# Minibinder variants against a bacterial response regulator receiver protein

An exposed leucine near the start of a helix marks the centre of this site on a bacterial response regulator receiver protein, with nonpolar neighbours and charged residues around it. A 74-residue minibinder covers the site, mainly with its helices 1 and 3. All structures and changes in binding described here are a computer model's predictions, not experimental observations.

Target sequence: MNKIRVLIIDDSLLIRKVLTEILNSSSDIEVVGTAEDPLIAREMIKELNPDVLTLDIEMPRMDGITFLRNLMRLRPMPVVMISALTESNAEVTLTALELGAVDFIAKPTMDVENTLNDYAEDIIAKVIVASQANIRRLE

Starting binder sequence: SLLNLFPDKHHPLLRIFMKNVEEMLENMKEKHPKLYQRTLAIVEKYKGQRFSPKMFNEFEKVFNDYEADVIAEQ

Each mutant is built on the current lead, initially the starting binder, and compared with it. Residues belong to the binder unless marked as the target's.

1. I16L/E60V alters both helices. I16, in helix 1, rests against target V18 and E21, while E60, in helix 3, hydrogen-bonds to target S12. The mutant ranks lower and is set aside. No reliable binding pose emerges. Valine cannot make the serine hydrogen bond, which is a plausible cost, but this mutant alone cannot separate the two mutations.

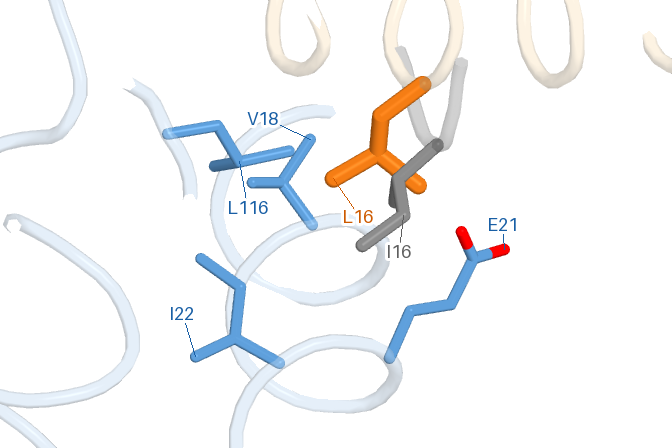
I16L beside target V18, E21, I22 and L116, with the old side chain in gray, the new one in orange and target residues in blue. These views use one predicted model apiece and draw its polar contacts as dashes; the text goes by what most predictions agree on, which may be fewer bonds.

2. H11N replaces a loop histidine that lies just before helix 1 and touches target L116. Predicted affinity rises, and this mutant becomes the current lead. N11 still touches target L116. Elsewhere, P53 gains contact with target D111 and F63 with target L13, while binder L13 leaves target I22. The smaller side chain may let the binder settle differently, though its own contacts do not explain the gain.

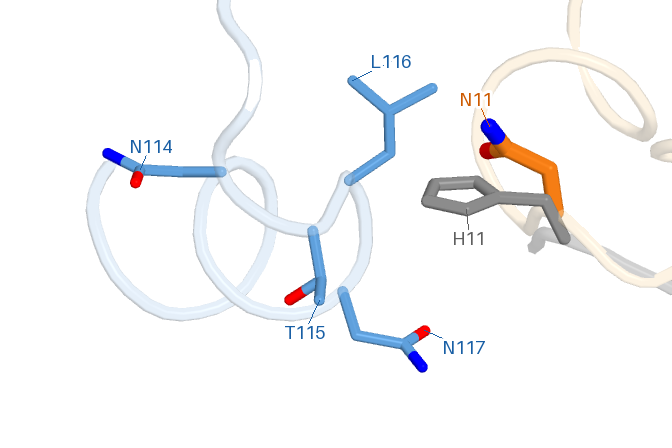
H11N with target N114, T115, L116 and N117.

3. F51L removes an aromatic ring from the loop before helix 3, where it leans on target L116 in the current lead. The modelled interface deteriorates, so F51 stays. L51 meets target M110 instead, P53 loses target T109 and D111, and F56 also loses target T109. The larger ring probably helps position the start of helix 3 against this target loop.

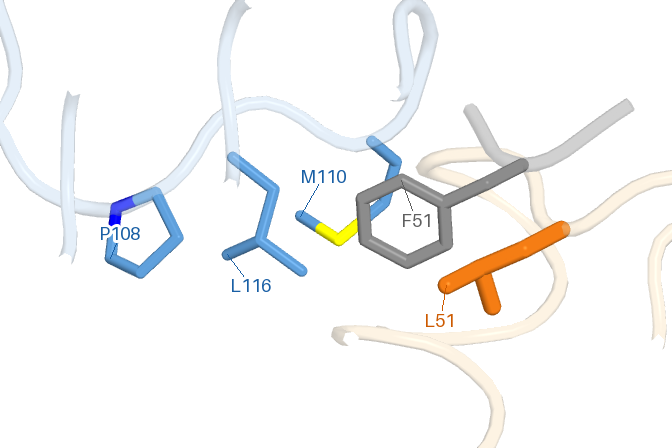
F51L near target P108, M110 and L116.

4. F17E/E67K introduces one charge and reverses another. F17, in helix 1, only grazes target V18. E67, in helix 3, touches target L13 and forms a salt bridge with target R16, although it also lies near the like-charged target E36. The mutant comes out far behind in the prediction and is dropped. It cannot be placed on the target with confidence. An acid facing a nonpolar patch and a lysine facing an arginine could each be responsible.

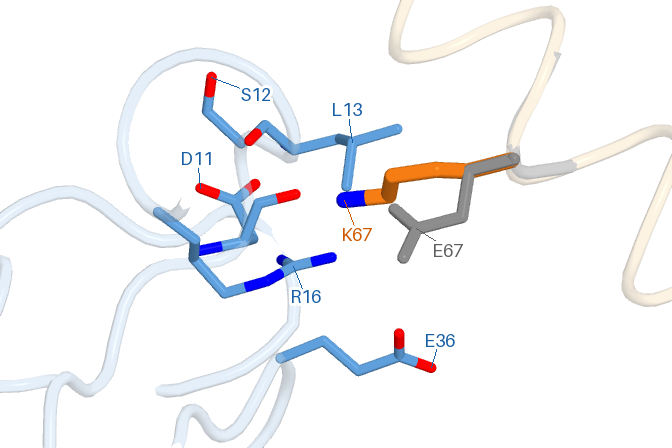
E67K laid onto the current lead's pose, with target D11, S12, L13, R16 and E36.

5. N20D turns an amide in helix 1, lying against target K17, into an acid of similar shape. Predicted affinity falls sharply, and the mutation is not kept. The bound arrangement is uncertain. Aspartate might seem a good partner for the lysine, but target V18 and E21 are also nearby, so partial burial of the charge and repulsion from the glutamate may outweigh any attraction.

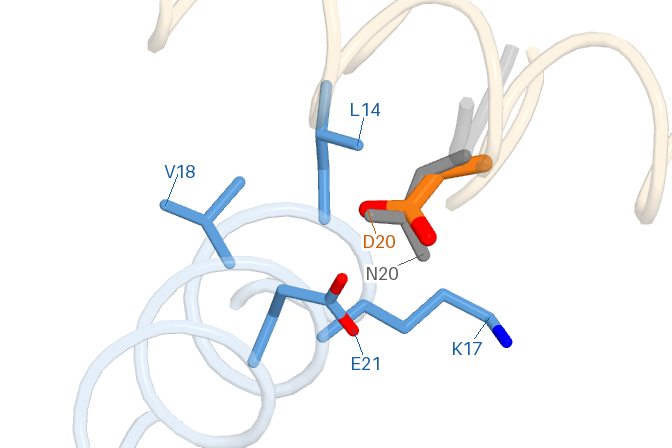
N20D among target L14, K17, V18 and E21.

6. F17L/I71K changes two residues with only glancing contacts: F17 with target V18, and I71, near the end of helix 3, with target E36. The pair outperforms the current lead in silico, and both mutations are carried forward. L17 sits against target L14, and K71 forms a salt bridge with target E36. F56 also gains target V18, while P53 loses target D111. Better nonpolar fit and the new charge pair are both plausible causes, and neither is tested alone.

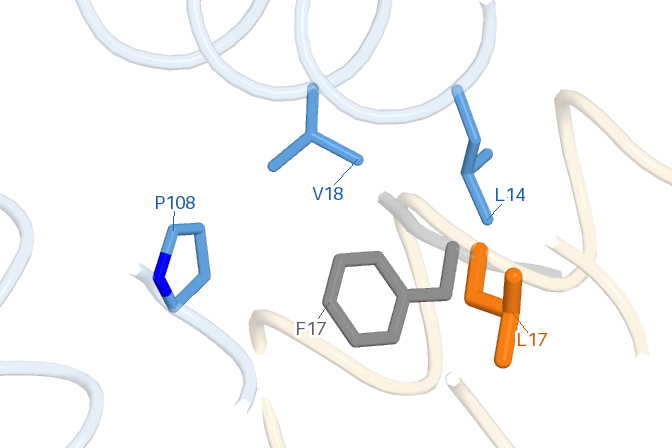
F17L beside target L14, V18 and P108.

7. M24Y puts an aromatic ring in helix 1, where methionine lightly brushes target L13 and K17. The mutant ranks far lower, so M24 remains. Y24 makes fuller contact with both target residues, but F63 loses its hold on the same pair. The rigid tyrosine seems to compete with F63 for that surface, so a local gain in contact can be a net loss.

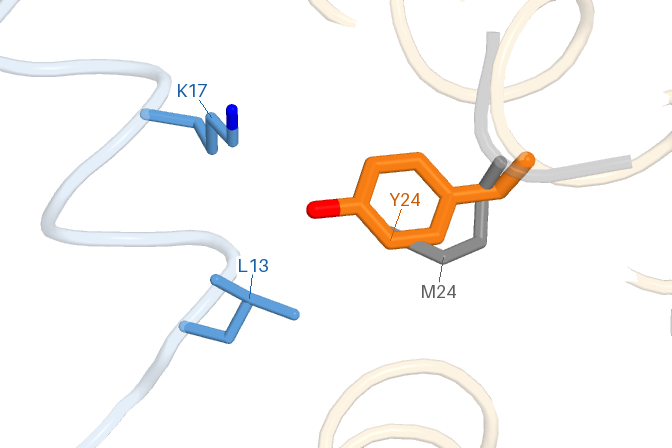
M24Y with target L13 and K17.

8. D65E lengthens an acidic side chain in helix 3 that has no consistent contact with the target. Predicted affinity is essentially unchanged, and D65 is retained. E65 does not engage the target either, which probably explains why this conservative swap matters so little.

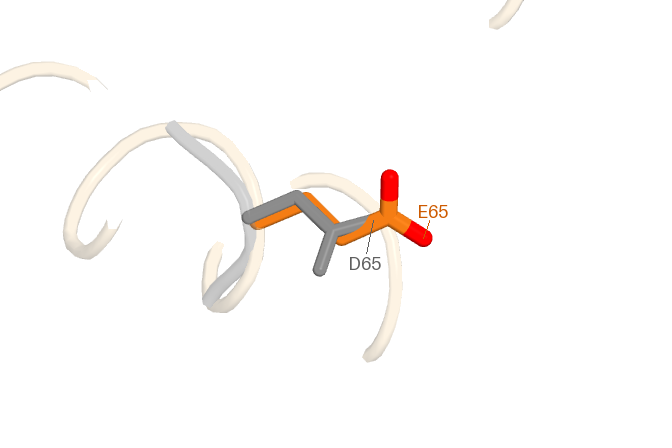
D65E, with no target residue near enough to be drawn.

9. L13F/F56M adds a ring to helix 1 and removes one from helix 3. Binder L13 touches target V18, P108 and L116, while F56 nestles among target L14, I15, V18 and T109. The mutant underperforms in silico and is discarded. F13 keeps the leucine's partners, but M56 reaches only target L14 and I15, and E60 loses its contact and hydrogen bond with target S12. The losses cluster on helix 3, suggesting that methionine fills the space less well, although a cost from L13F cannot be excluded.

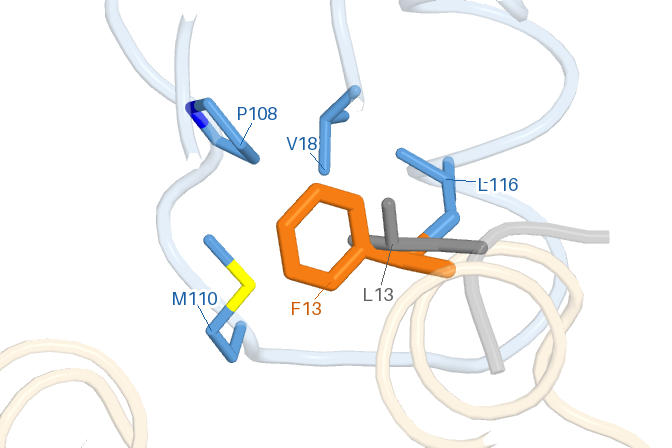
L13F among target V18, P108, M110 and L116.

10. F56Y adds a hydroxyl to the ring that contacts target L14, I15, V18 and T109. The modelled interface deteriorates severely, and F56 stays. Y56 keeps target L14 and I15 but loses target V18 and T109. This largely nonpolar pocket probably offers the hydroxyl too little room or no good hydrogen-bond partner.

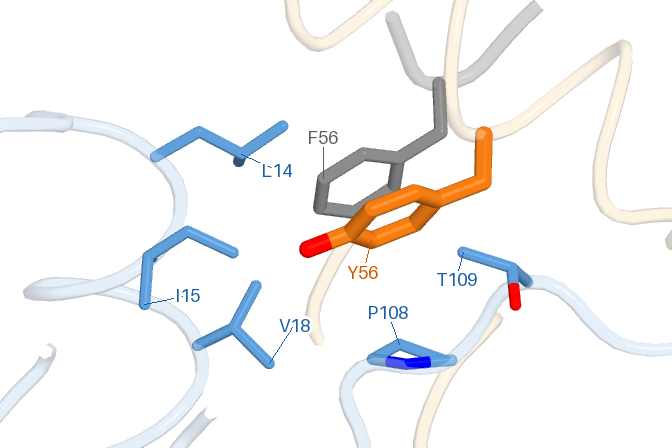
F56Y with target L14, I15, V18, P108 and T109.

11. F56Y/F59D combines that same mutation with an acid one turn along helix 3, where F59 just skims target L14. This mutant ranks far below the current lead and is also dropped. The prediction yields no dependable pose. Aspartate may disturb the nonpolar face of the helix, but F56Y is already very costly alone, so the effect of F59D is unclear.

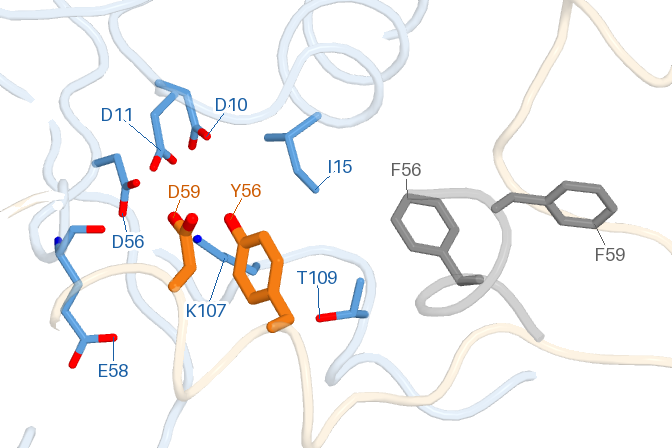
F56Y/F59D laid onto the current lead's pose, with target D10, D11, I15, D56, E58, K107 and T109.

12. F56W tries a larger ring in the pocket that phenylalanine occupies between target L14, I15, V18 and T109. It comes out behind in the prediction and is not adopted. W56 touches only target L14 and V18, and E60 sits less closely against target S12. The indole is likely too bulky to seat as phenylalanine does, though the contacts do not show why it costs less than tyrosine.

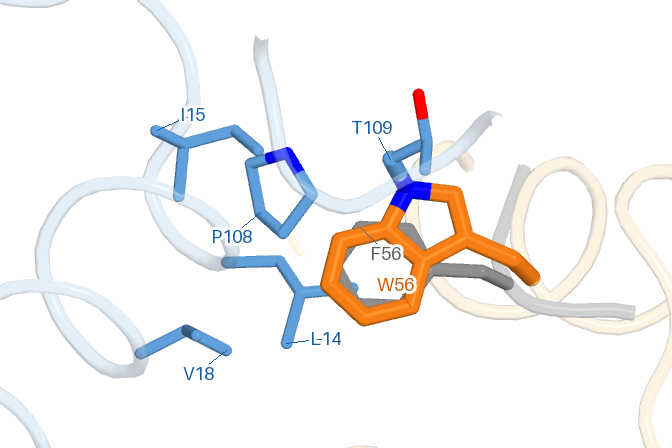
F56W among target L14, I15, V18, P108 and T109.

13. L13M gives helix 1 a more flexible side chain where leucine meets target V18, P108 and L116. The mutant ranks about level with the current lead, which keeps its leucine. M13 touches the same residues, suggesting that either medium-sized nonpolar side chain can serve here.

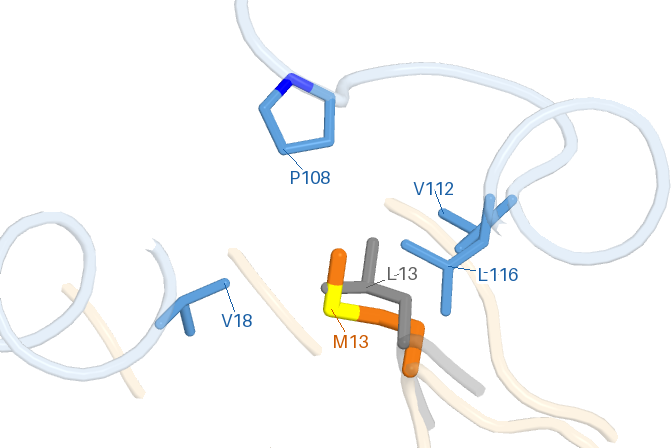
L13M near target V18, P108, V112 and L116.

14. F63L shrinks a helix 3 residue that spans target L13, L14 and K17. Predicted affinity falls steeply, so F63 is kept. L63 reaches only target L14. Although F56 gains target M110, P12 loses target N117, and K19 loses its contact and salt bridge with target E21. The broad ring appears to brace the interface, since its removal is felt as far away as helix 1.

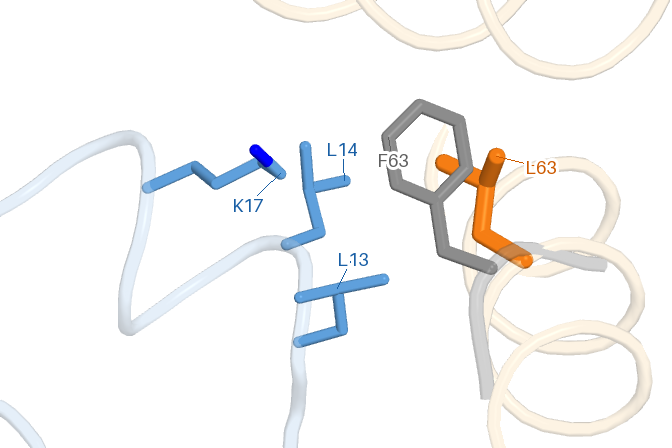
F63L beside target L13, L14 and K17.

15. I16L, now on its own, moves the branch point of the side chain that lies on target V18 and E21. The prediction is about even, and I16 stays. L16 keeps target E21 and trades target V18 for target I22, while P53 regains target D111. This tolerance points to E60V as the likely liability in mutant 1, although the current lead has changed since then.

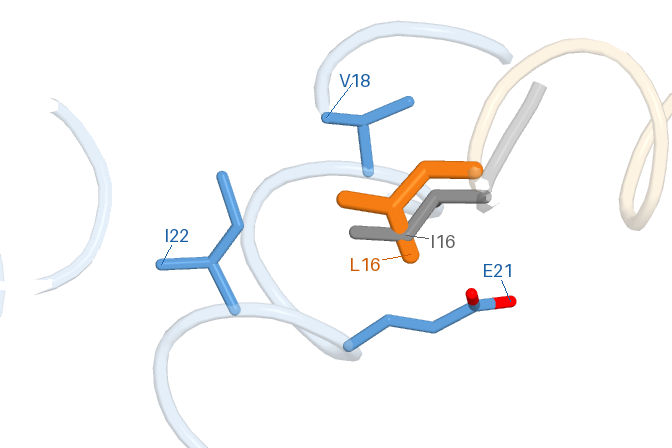
I16L with target V18, E21 and I22.

16. N20I places a nonpolar side chain where asparagine touches target K17 and, in the current lead, hydrogen-bonds to target E21. The modelled interface improves, and the mutation is carried forward. I20 contacts target L14, K17 and V18. I16 gains target I22 and M24 gains target K17, while binder L13 loses target L116 and F63 loses target L13 and K17. Covering the nonpolar face of the target helix is apparently worth more than the lost hydrogen bond and contacts, which also fits the poor showing of aspartate here.

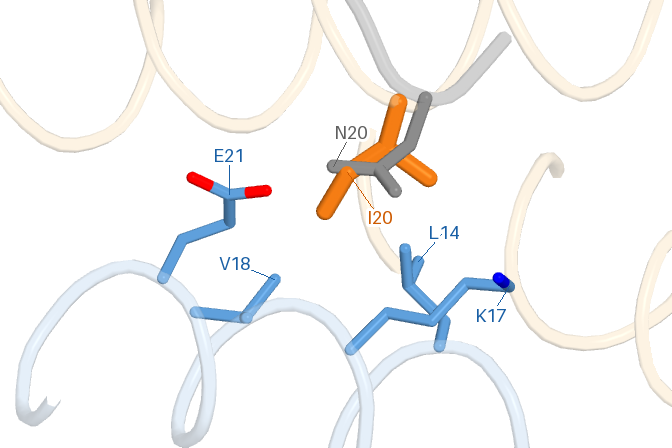
N20I among target L14, K17, V18 and E21.

The best design of the series is H11N/F17L/N20I/I71K. It ranks far higher than the starting binder, and its interface is predicted with confidence.

Final binder sequence: SLLNLFPDKHNPLLRILMKIVEEMLENMKEKHPKLYQRTLAIVEKYKGQRFSPKMFNEFEKVFNDYEADVKAEQ

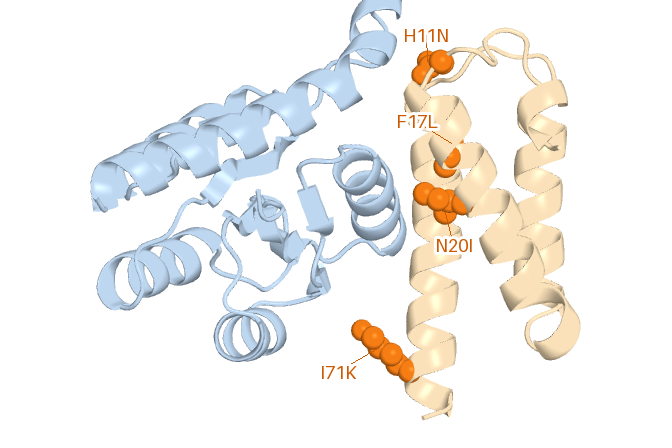
The final complex, with the target in pale blue, the binder in pale orange and the side chains of H11N/F17L/N20I/I71K as orange spheres.

The predictions favor a binder that covers target L14, I15 and V18 with closely fitted nonpolar side chains. On helix 1 these are aliphatic: isoleucine at 20, isoleucine or leucine at 16, and leucine at 17, which is tested only together with K71. Nearby, position 13 accepts leucine or methionine, and asparagine is preferred to histidine at 11. Helix 3 calls for phenylalanine at 56 and 63, as does loop position 51 beside target M110.

Around this core, the favored design pairs K19 with target E21, R50 with target E113, E67 with target R16 and K71 with target E36. E60 hydrogen-bonds to target S12, and N64 to the backbone of target L13. None of these polar residues is tested by a single mutation.

The predictions disfavor an acid at 20, tyrosine at 24, tyrosine or tryptophan at 56, and leucine at 51 or 63. With less certainty, because the evidence comes from double mutants, they also argue against glutamate at 17, methionine at 56, valine at 60 and lysine at 67.